# Recognition of an actinomycete carrier domain-containing protein by a minibinder

The target is a carrier domain-containing protein from Actinomycetes.

Target sequence: MTTMDLTDETAARVVDILSGVLGTTPAALAEEPLLGTYKWDSLSTLEALVALEGEFGIEIDLRALHSQRTAVDLVELVRAAHDGR

Starting binder sequence: MSSREILREYREKFLEIARNFKKEVEKIPEDDLELIREARRELLEEMLDIVDEVENPSIAESLVDFAIEIYEALQ

Backbone model:
Amino acid sequence: MTTMDLTDETAARVVDILSGVLGTTPAALAEEPLLGTYKWDSLSTLEALVALEGEFGIEIDLRALHSQRTAVDLVELVRAAHDGR
Amino acid sequence: MSSREILREYREKFLEIARNFKKEVEKIPEDDLELIREARRELLEEMLDIVDEVENPSIAESLVDFAIEIYEALQ
Repeated sequence: MTTMDLTDETAARVVDILSGVLGTTPAALAEEPLLGTYKWDSLSTLEALVALEGEFGIEIDLRALHSQRTAVDLVELVRAAHDGR
Repeated sequence: MSSREILREYREKFLEIARNFKKEVEKIPEDDLELIREARRELLEEMLDIVDEVENPSIAESLVDFAIEIYEALQ
């Protein structure tokens, strides 16, 4: 649970976006995916929302996005929204 | 340019305005509540002035909703 597998294309794309929003690197975020380690506040959530919706062509519920605890959870949220298309 | 791309560009512009607002508010003493409240009002007015430039009603409505989300995120 302490690391993410970035060979998954969706995970890699989400981690690239999140690391930029959180002011860290993809490698660091993959090693420590707990969002509470970073500045995951209301504005960061809106930044992530716009970027993820644009990257994947999906609609994400803001409250669902904000309530997630880890980058792994965010990947699964994106995956579920993308599959429902 | 598609409607989705237009909306994204405007939302990115609003996020930039919000980042600048945060920098400005950091200069205001935490106990100067009236000046902070005035700054928040100016933030919302700036975003809504931009919405007035948008002719597509669906995009304008989405931008108003987003402006309110930013306003509430920065309270």

All structures and changes in binding described here are computed predictions, with no measurement to confirm them.

## The surface around target L43, L46 and V50

Candidate 1 carries R11K, in the binder's helix 1, where the arginine rests on target V50 and forms a salt bridge with target E53. As a result of the mutation, predicted affinity is gained, and this design becomes the incumbent, the one on which further mutations are made. The lysine keeps the positive charge and the V50 contact but gives up the salt bridge, so the contacts do not explain the gain.

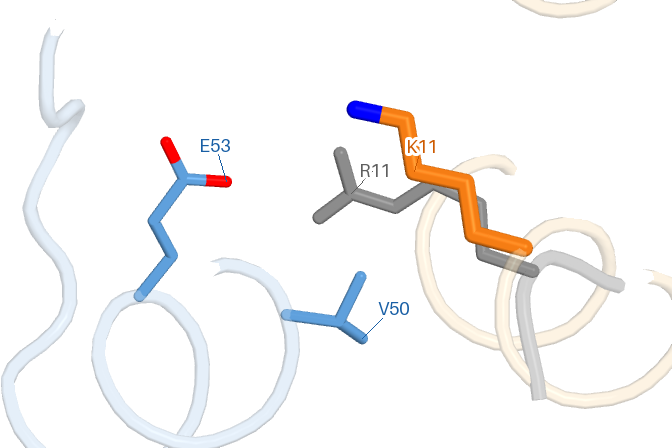
R11K beside target V50 and E53, with the old side chain gray, the new one orange and target residues blue. In every panel, a dashed line is a polar contact in that particular model; only those that persist from model to model count as bonds in the text.

Candidate 2 combines F66L in helix 3 with L74K in the loop beyond it. Binder F66 lies against target L46 and V50, while L74 grazes target L43. The pair is a large predicted loss for binding, and the incumbent stays. No reliable bound arrangement emerges. Shrinking an aromatic side chain and placing a charge beside a leucine could each spoil hydrophobic packing.

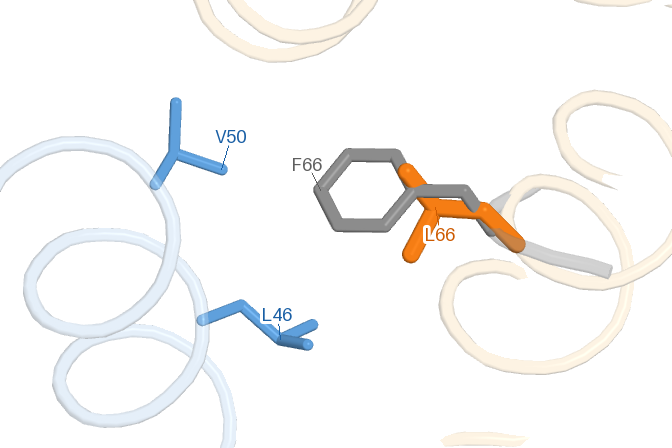
F66L overlaid on the earlier pose, with target L46 and V50.

Candidate 3 makes A18W and K22Q in helix 1. Binder A18 just reaches target L43, and K22 leans on that leucine near the like charge of target K39. In the modelled complex, the variant binds far less favorably than the incumbent and is discarded. Its position on the target is uncertain. Crowding by the tryptophan may outweigh any relief of repulsion, or the lysine's packing may be missed.

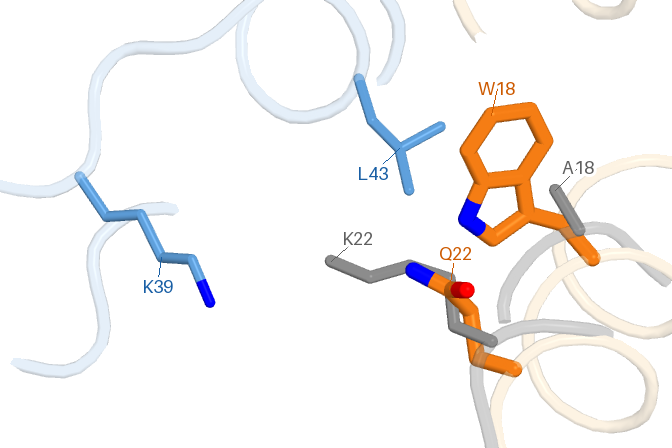
A18W and K22Q overlaid on the earlier pose, with target K39 and L43.

Candidate 4 pairs R4E in helix 1 with E69V in helix 3. Binder R4 hydrogen-bonds to the backbone of target G57, and E69 contacts target L46 and L62. For these mutations, the computed verdict is binding much weakened relative to the incumbent, which stands. E4 holds no lasting contact, V69 keeps only L46, and binder A73 leaves target S42, although binder K22 gains a salt bridge with target D41. Losses at both sites plausibly outweigh that bridge.

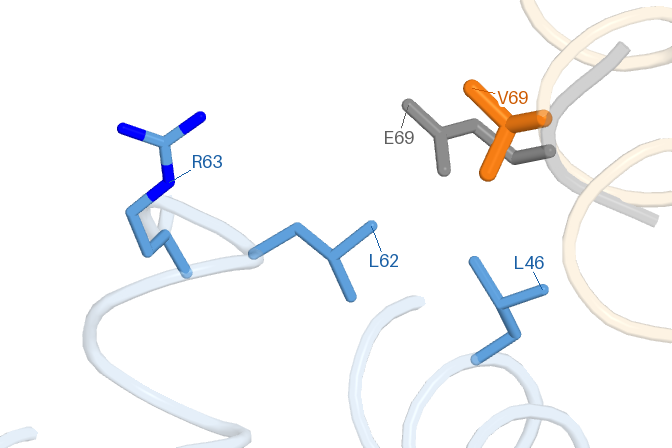
E69V with target L46, L62 and R63.

## The middle of binder helix 1

Candidate 5 carries R19L and L74K. Binder R19 forms a salt bridge with target E47, and L74 lies at the fringe of target L43. The prediction for this pair is that binding is sharply down, and neither mutation is kept. The binder cannot be placed with confidence. The cause could be removal of the salt bridge, the new charge in the loop, or both.

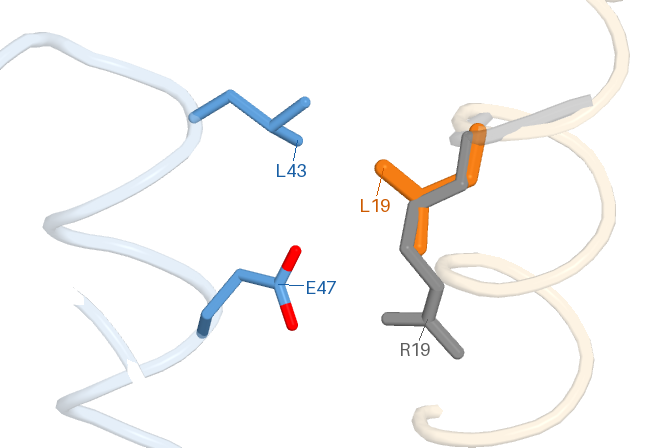
R19L overlaid on the earlier pose, with target L43 and E47.

Candidate 6 changes two neighbors through K11V and E12K. Binder K11 rests on target V50, which E12 only brushes. Under these mutations, predicted binding is far worse, so the incumbent remains. There is no dependable pose to inspect. Valine is short and a poorer helix former than lysine, which may matter, but its effect cannot be separated from the charge reversal next door.

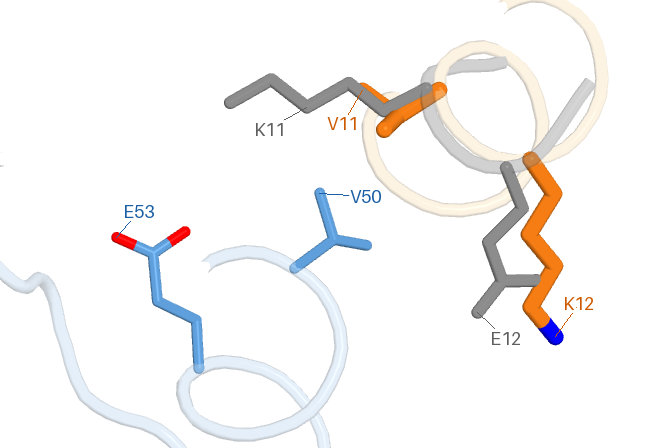
K11V and E12K overlaid on the earlier pose, with target V50 and E53.

Candidate 7 joins L15H to A73R in helix 3. Binder L15 nestles among target L46, E47 and V50, and A73 touches target S42. As a result of the two mutations, much of the predicted affinity is lost, and both are dropped. The complex has no well-defined geometry. A polar histidine probably suits the leucine's largely nonpolar seat poorly, though the long, charged arginine may contribute.

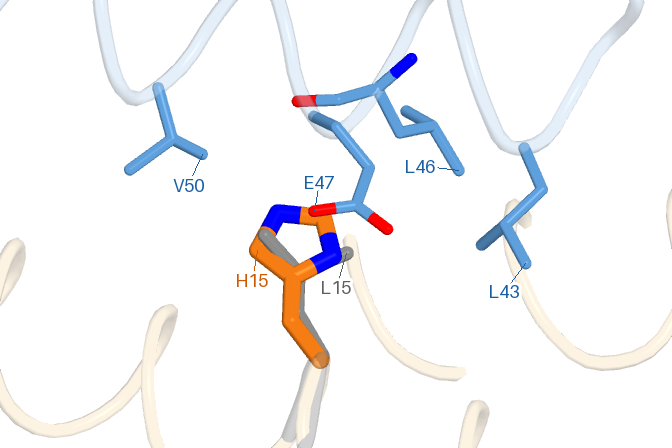
L15H overlaid on the earlier pose, with target L43, L46, E47 and V50.

Candidate 8 makes E12L and L15Q, replacing the glutamate that skims target V50 and the leucine seated on target L46, E47 and V50. The combination is a large loss for computed binding and is set aside. The binder adopts a different pose, in which neither new residue keeps a stable contact. A leucine at position 12 apparently cannot stand in for one a helical turn away at 15.

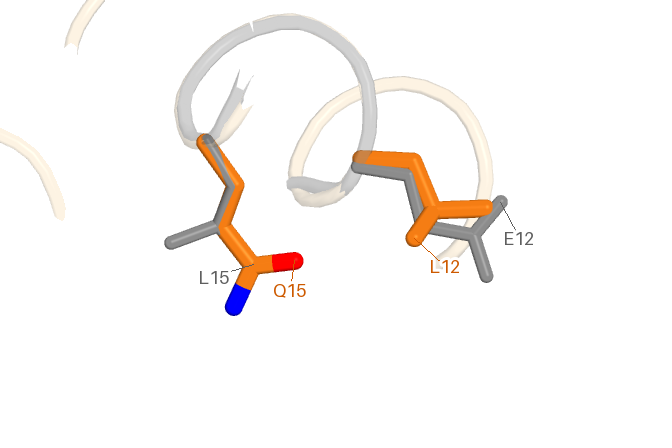
L15Q and E12L, with the old binder overlaid on the new pose and no target residue near enough to draw.

Candidate 9 introduces K11S and L15W. Both original residues touch target V50, and L15 also meets target L46 and E47. When the complex is modelled, this variant binds much less favorably than the incumbent, which is retained. The pose again changes, leaving both new side chains without a regular partner. Tryptophan may be too bulky for the leucine's site, and serine too short to replace the lysine.

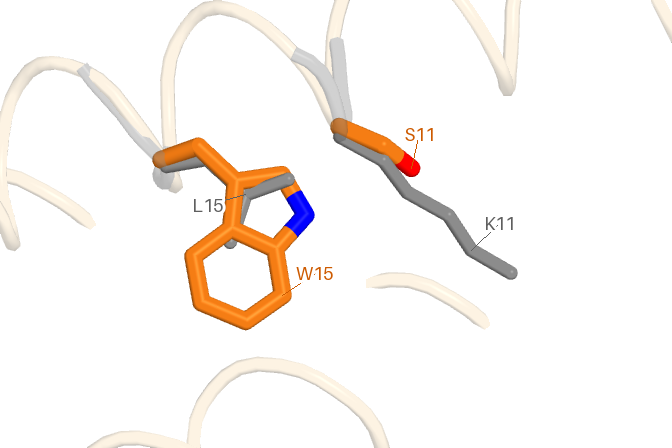
L15W and K11S, with the old binder overlaid on the new pose and no target residue near enough to draw.

Candidate 10 carries K22W alone, removing the lysine that lies against target L43 and close to target K39. Here the predicted call is binding greatly weakened relative to the incumbent, so K22 stays. The tryptophan finds no consistent contact. This suggests that the lysine's slender, flexible chain fits beside L43 better than a rigid ring system does, despite the positive charge nearby.

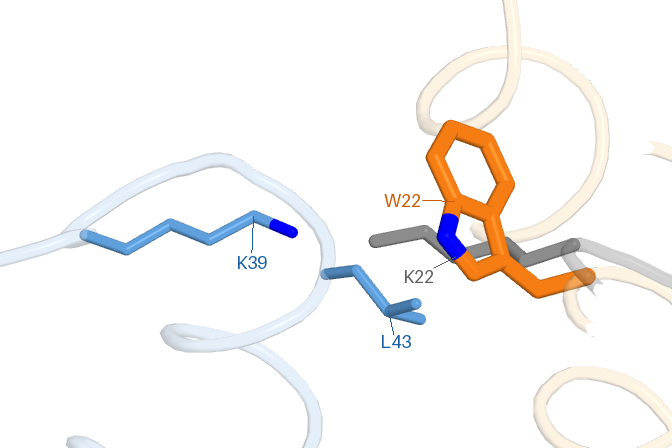
K22W with target K39 and L43.

## Binder helix 3 and the acidic patch at target E53 and E59

Candidate 11 makes F66I, at the helix 3 ring that covers target L46 and V50. The call for F66I is that predicted binding is down, and the phenylalanine is kept. I66 has no persistent contact, binder E69 loses target L46, and binder A73 loses target S42. Binder K11 trades target V50 for a salt bridge with E53, while binder R4 approaches the like charge of target R85. The ring's reach may be needed to seat helix 3.

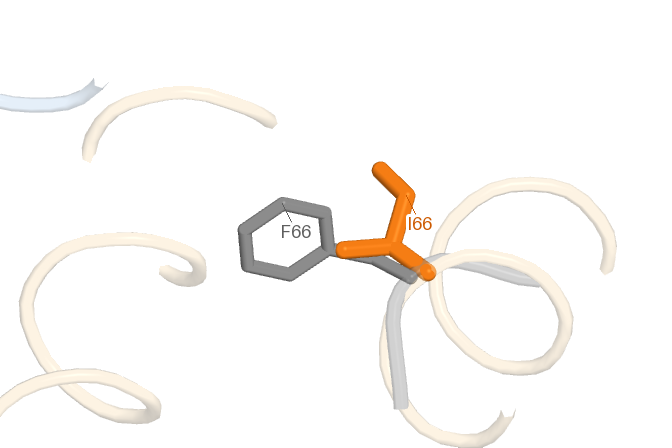
F66I, with the old binder overlaid on the new pose and no target residue near enough to draw.

Candidate 12 combines L7K in helix 1 with A73Y in helix 3. Binder L7 has no regular partner, and A73 touches target S42. Under these mutations, binding is predicted to be better, and the candidate becomes the incumbent. K7 forms a salt bridge with target E59, while Y73 makes a backbone hydrogen bond to target S42 and spreads over L62, R63 and H66.

Elsewhere, binder R4 gains target I58 and E59, binder K11 pairs with target E53, and binder K22 is no longer close to target K39. Binder K11 and F66 both release target V50. Charge pairing and broader packing probably help, but their shares cannot be separated.

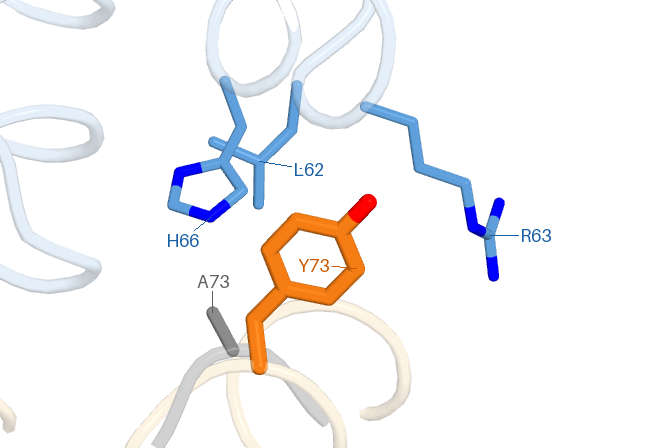
A73Y with target L62, R63 and H66, the old binder overlaid on the new pose.

Candidate 13 carries R8Q in helix 1 and Y73L. Binder R8 only skirts target E53 and G54, whereas Y73 engages target S42, L62, R63 and H66. As a result of this pair, computed affinity rises, and both mutations pass into the new incumbent. Q8 hydrogen-bonds to the backbone of target V50 and lies against E53. L73 keeps the backbone bond and packs against target S42, L62 and H66.

Binder E69 loses target L62 and a salt bridge with R63, and binder L74 leaves target L43. The new hydrogen bond, a neater fit by leucine, or both may more than repay those losses.

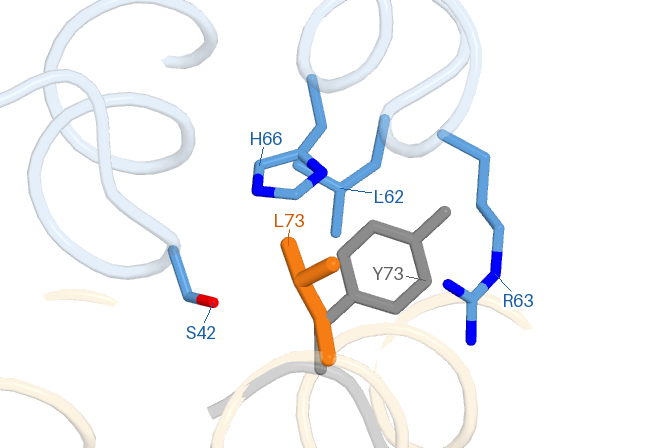
Y73L with target S42, L62, R63 and H66.

Candidate 14 makes K11L, replacing the lysine now paired with target E53. The mutation is a predicted loss for binding and is not adopted. L11 makes only glancing contact with target L49, V50 and E53. Binder Q8 gains a hydrogen bond to the backbone of target G54 but slips off E53, binder R4 loses target E59, and binder L73 loses its bond to target S42. A long, positive side chain seems to suit this acidic spot better than a purely nonpolar one.

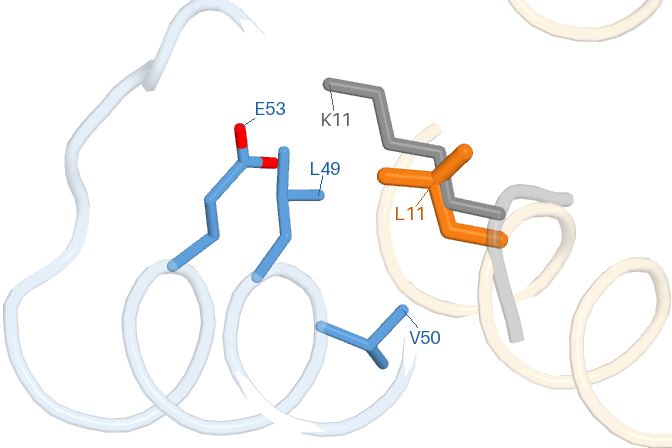
K11L with target L49, V50 and E53.

## The rim of the interface

Candidate 15 pairs R4W with L73I. Binder R4 runs along the target loop at G57, I58 and E59, and L73 meets target S42, L62 and H66. In the computed complex, the variant binds about as favorably as the incumbent, which keeps its place. W4 contacts target E53, G54, G57 and E59 and hydrogen-bonds to the I58 backbone, while I73 reproduces the leucine's contacts. Binder Q8 loses target E53, so the tryptophan's wider footprint may amount to an even exchange.

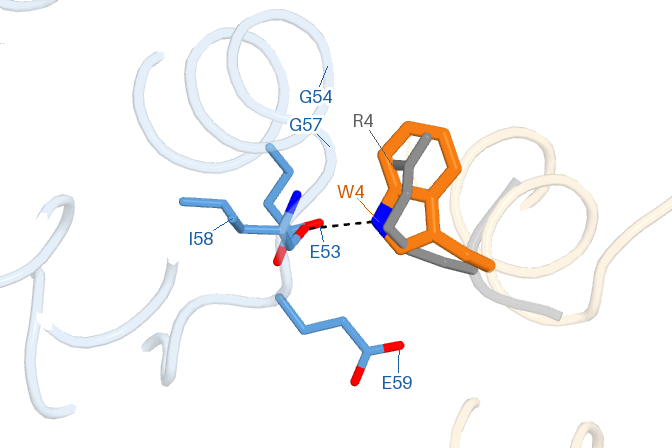
R4W with target E53, G54, G57, I58 and E59.

Candidate 16 makes I70V in helix 3 and L74F in the adjoining loop. Binder I70 rests on target L46, and L74 on target S42. The predicted verdict is binding essentially unchanged relative to the incumbent, and neither mutation is carried forward. V70 retains L46, and F74 reaches target S42, L43 and L46, but binder L73 loses its backbone bond to S42. The added packing may simply offset that loss.

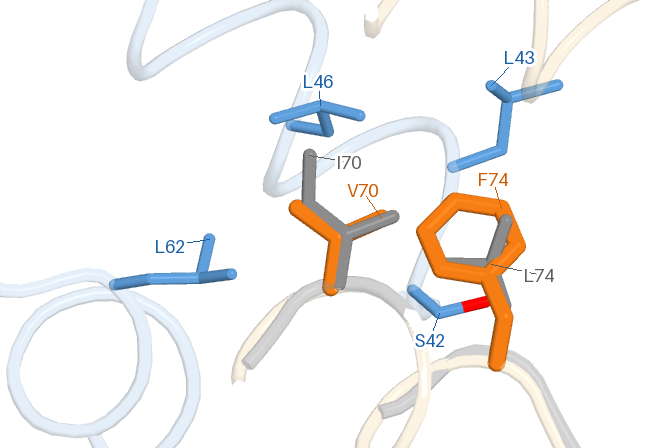
L74F and I70V with target S42, L43, L46 and L62.

Candidate 17 combines R19L in helix 1 with E72D in helix 3. The original residues form salt bridges with target E47 and R63, respectively. The call for this pair is that expected binding is roughly flat, and the incumbent stays. L19 settles against target L43 and E47, while the shorter D72 scarcely reaches R63. Either these bridges contribute little or the new packing compensates. This casts suspicion on L74K in candidate 5, although the surrounding design has since changed.

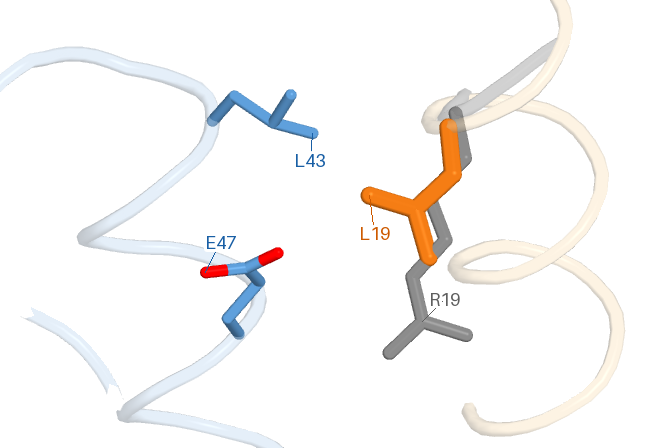
R19L with target L43 and E47.

## The target helix from L46 to E53

Candidate 18 carries K11Y and F66L. Binder K11 pairs with target E53, and F66 now sits among target L46, L49 and L62. Under these mutations, modelled binding is far worse, and both are rejected. Y11 lies on target V50, and L66 only brushes target L49. Binder R19 gains target L43, but binder R4 loses target I58 and E59, and binder Q8 loses target E53. Both mutations may hurt, since K11L and F66I each lower predicted binding alone.

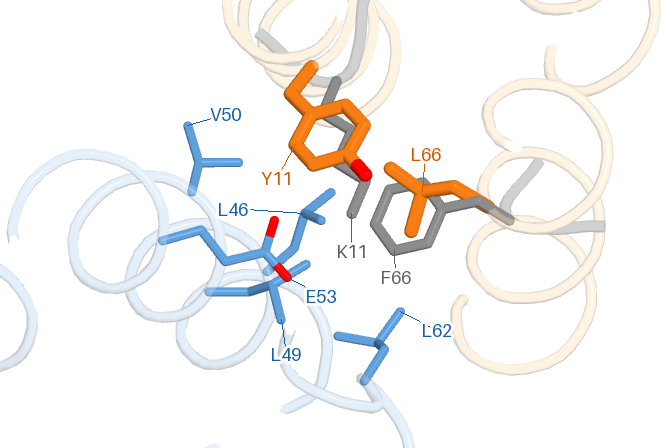
K11Y and F66L with target L46, L49, V50, E53 and L62.

## The whole interface

The best design is candidate 13, which carries L7K, R8Q, R11K and A73L relative to the starting binder and is predicted to bind far better than it.

Final binder sequence: MSSREIKQEYKEKFLEIARNFKKEVEKIPEDDLELIREARRELLEEMLDIVDEVENPSIAESLVDFAIEIYELLQ

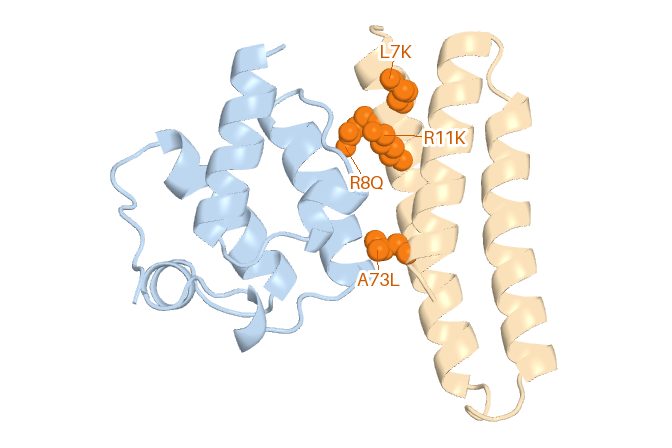
The final complex, with the target pale blue, the binder pale orange and side chains that differ from the start shown as orange spheres.

The predictions favor a hydrophobic center of well-matched shape: binder L15 against target L46, E47 and V50, and binder F66 against target L46, L49 and L62. Every candidate replacing either fares worse, although position 15 is never changed alone. Beside this center, they favor a sizable uncharged side chain at binder position 73, such as leucine, covering target S42, L62 and H66. Binder positions 70 and 74 appear to tolerate other nonpolar residues.

Toward the target's acidic patch, the favored residues are polar: binder K7 pairs with target E59, binder K11 pairs with target E53, and binder Q8 hydrogen-bonds to the target backbone at V50. Binder positions 4, 19 and 72 look more adaptable, on the evidence of paired mutations.

The single mutations argue against tryptophan at binder position 22, isoleucine at 66 and leucine at 11. With less certainty, the predictions also disfavor polar or oversized residues at 15, leucine at 66, a bulky ring at 18, a negative charge at 4 and lysine at 74.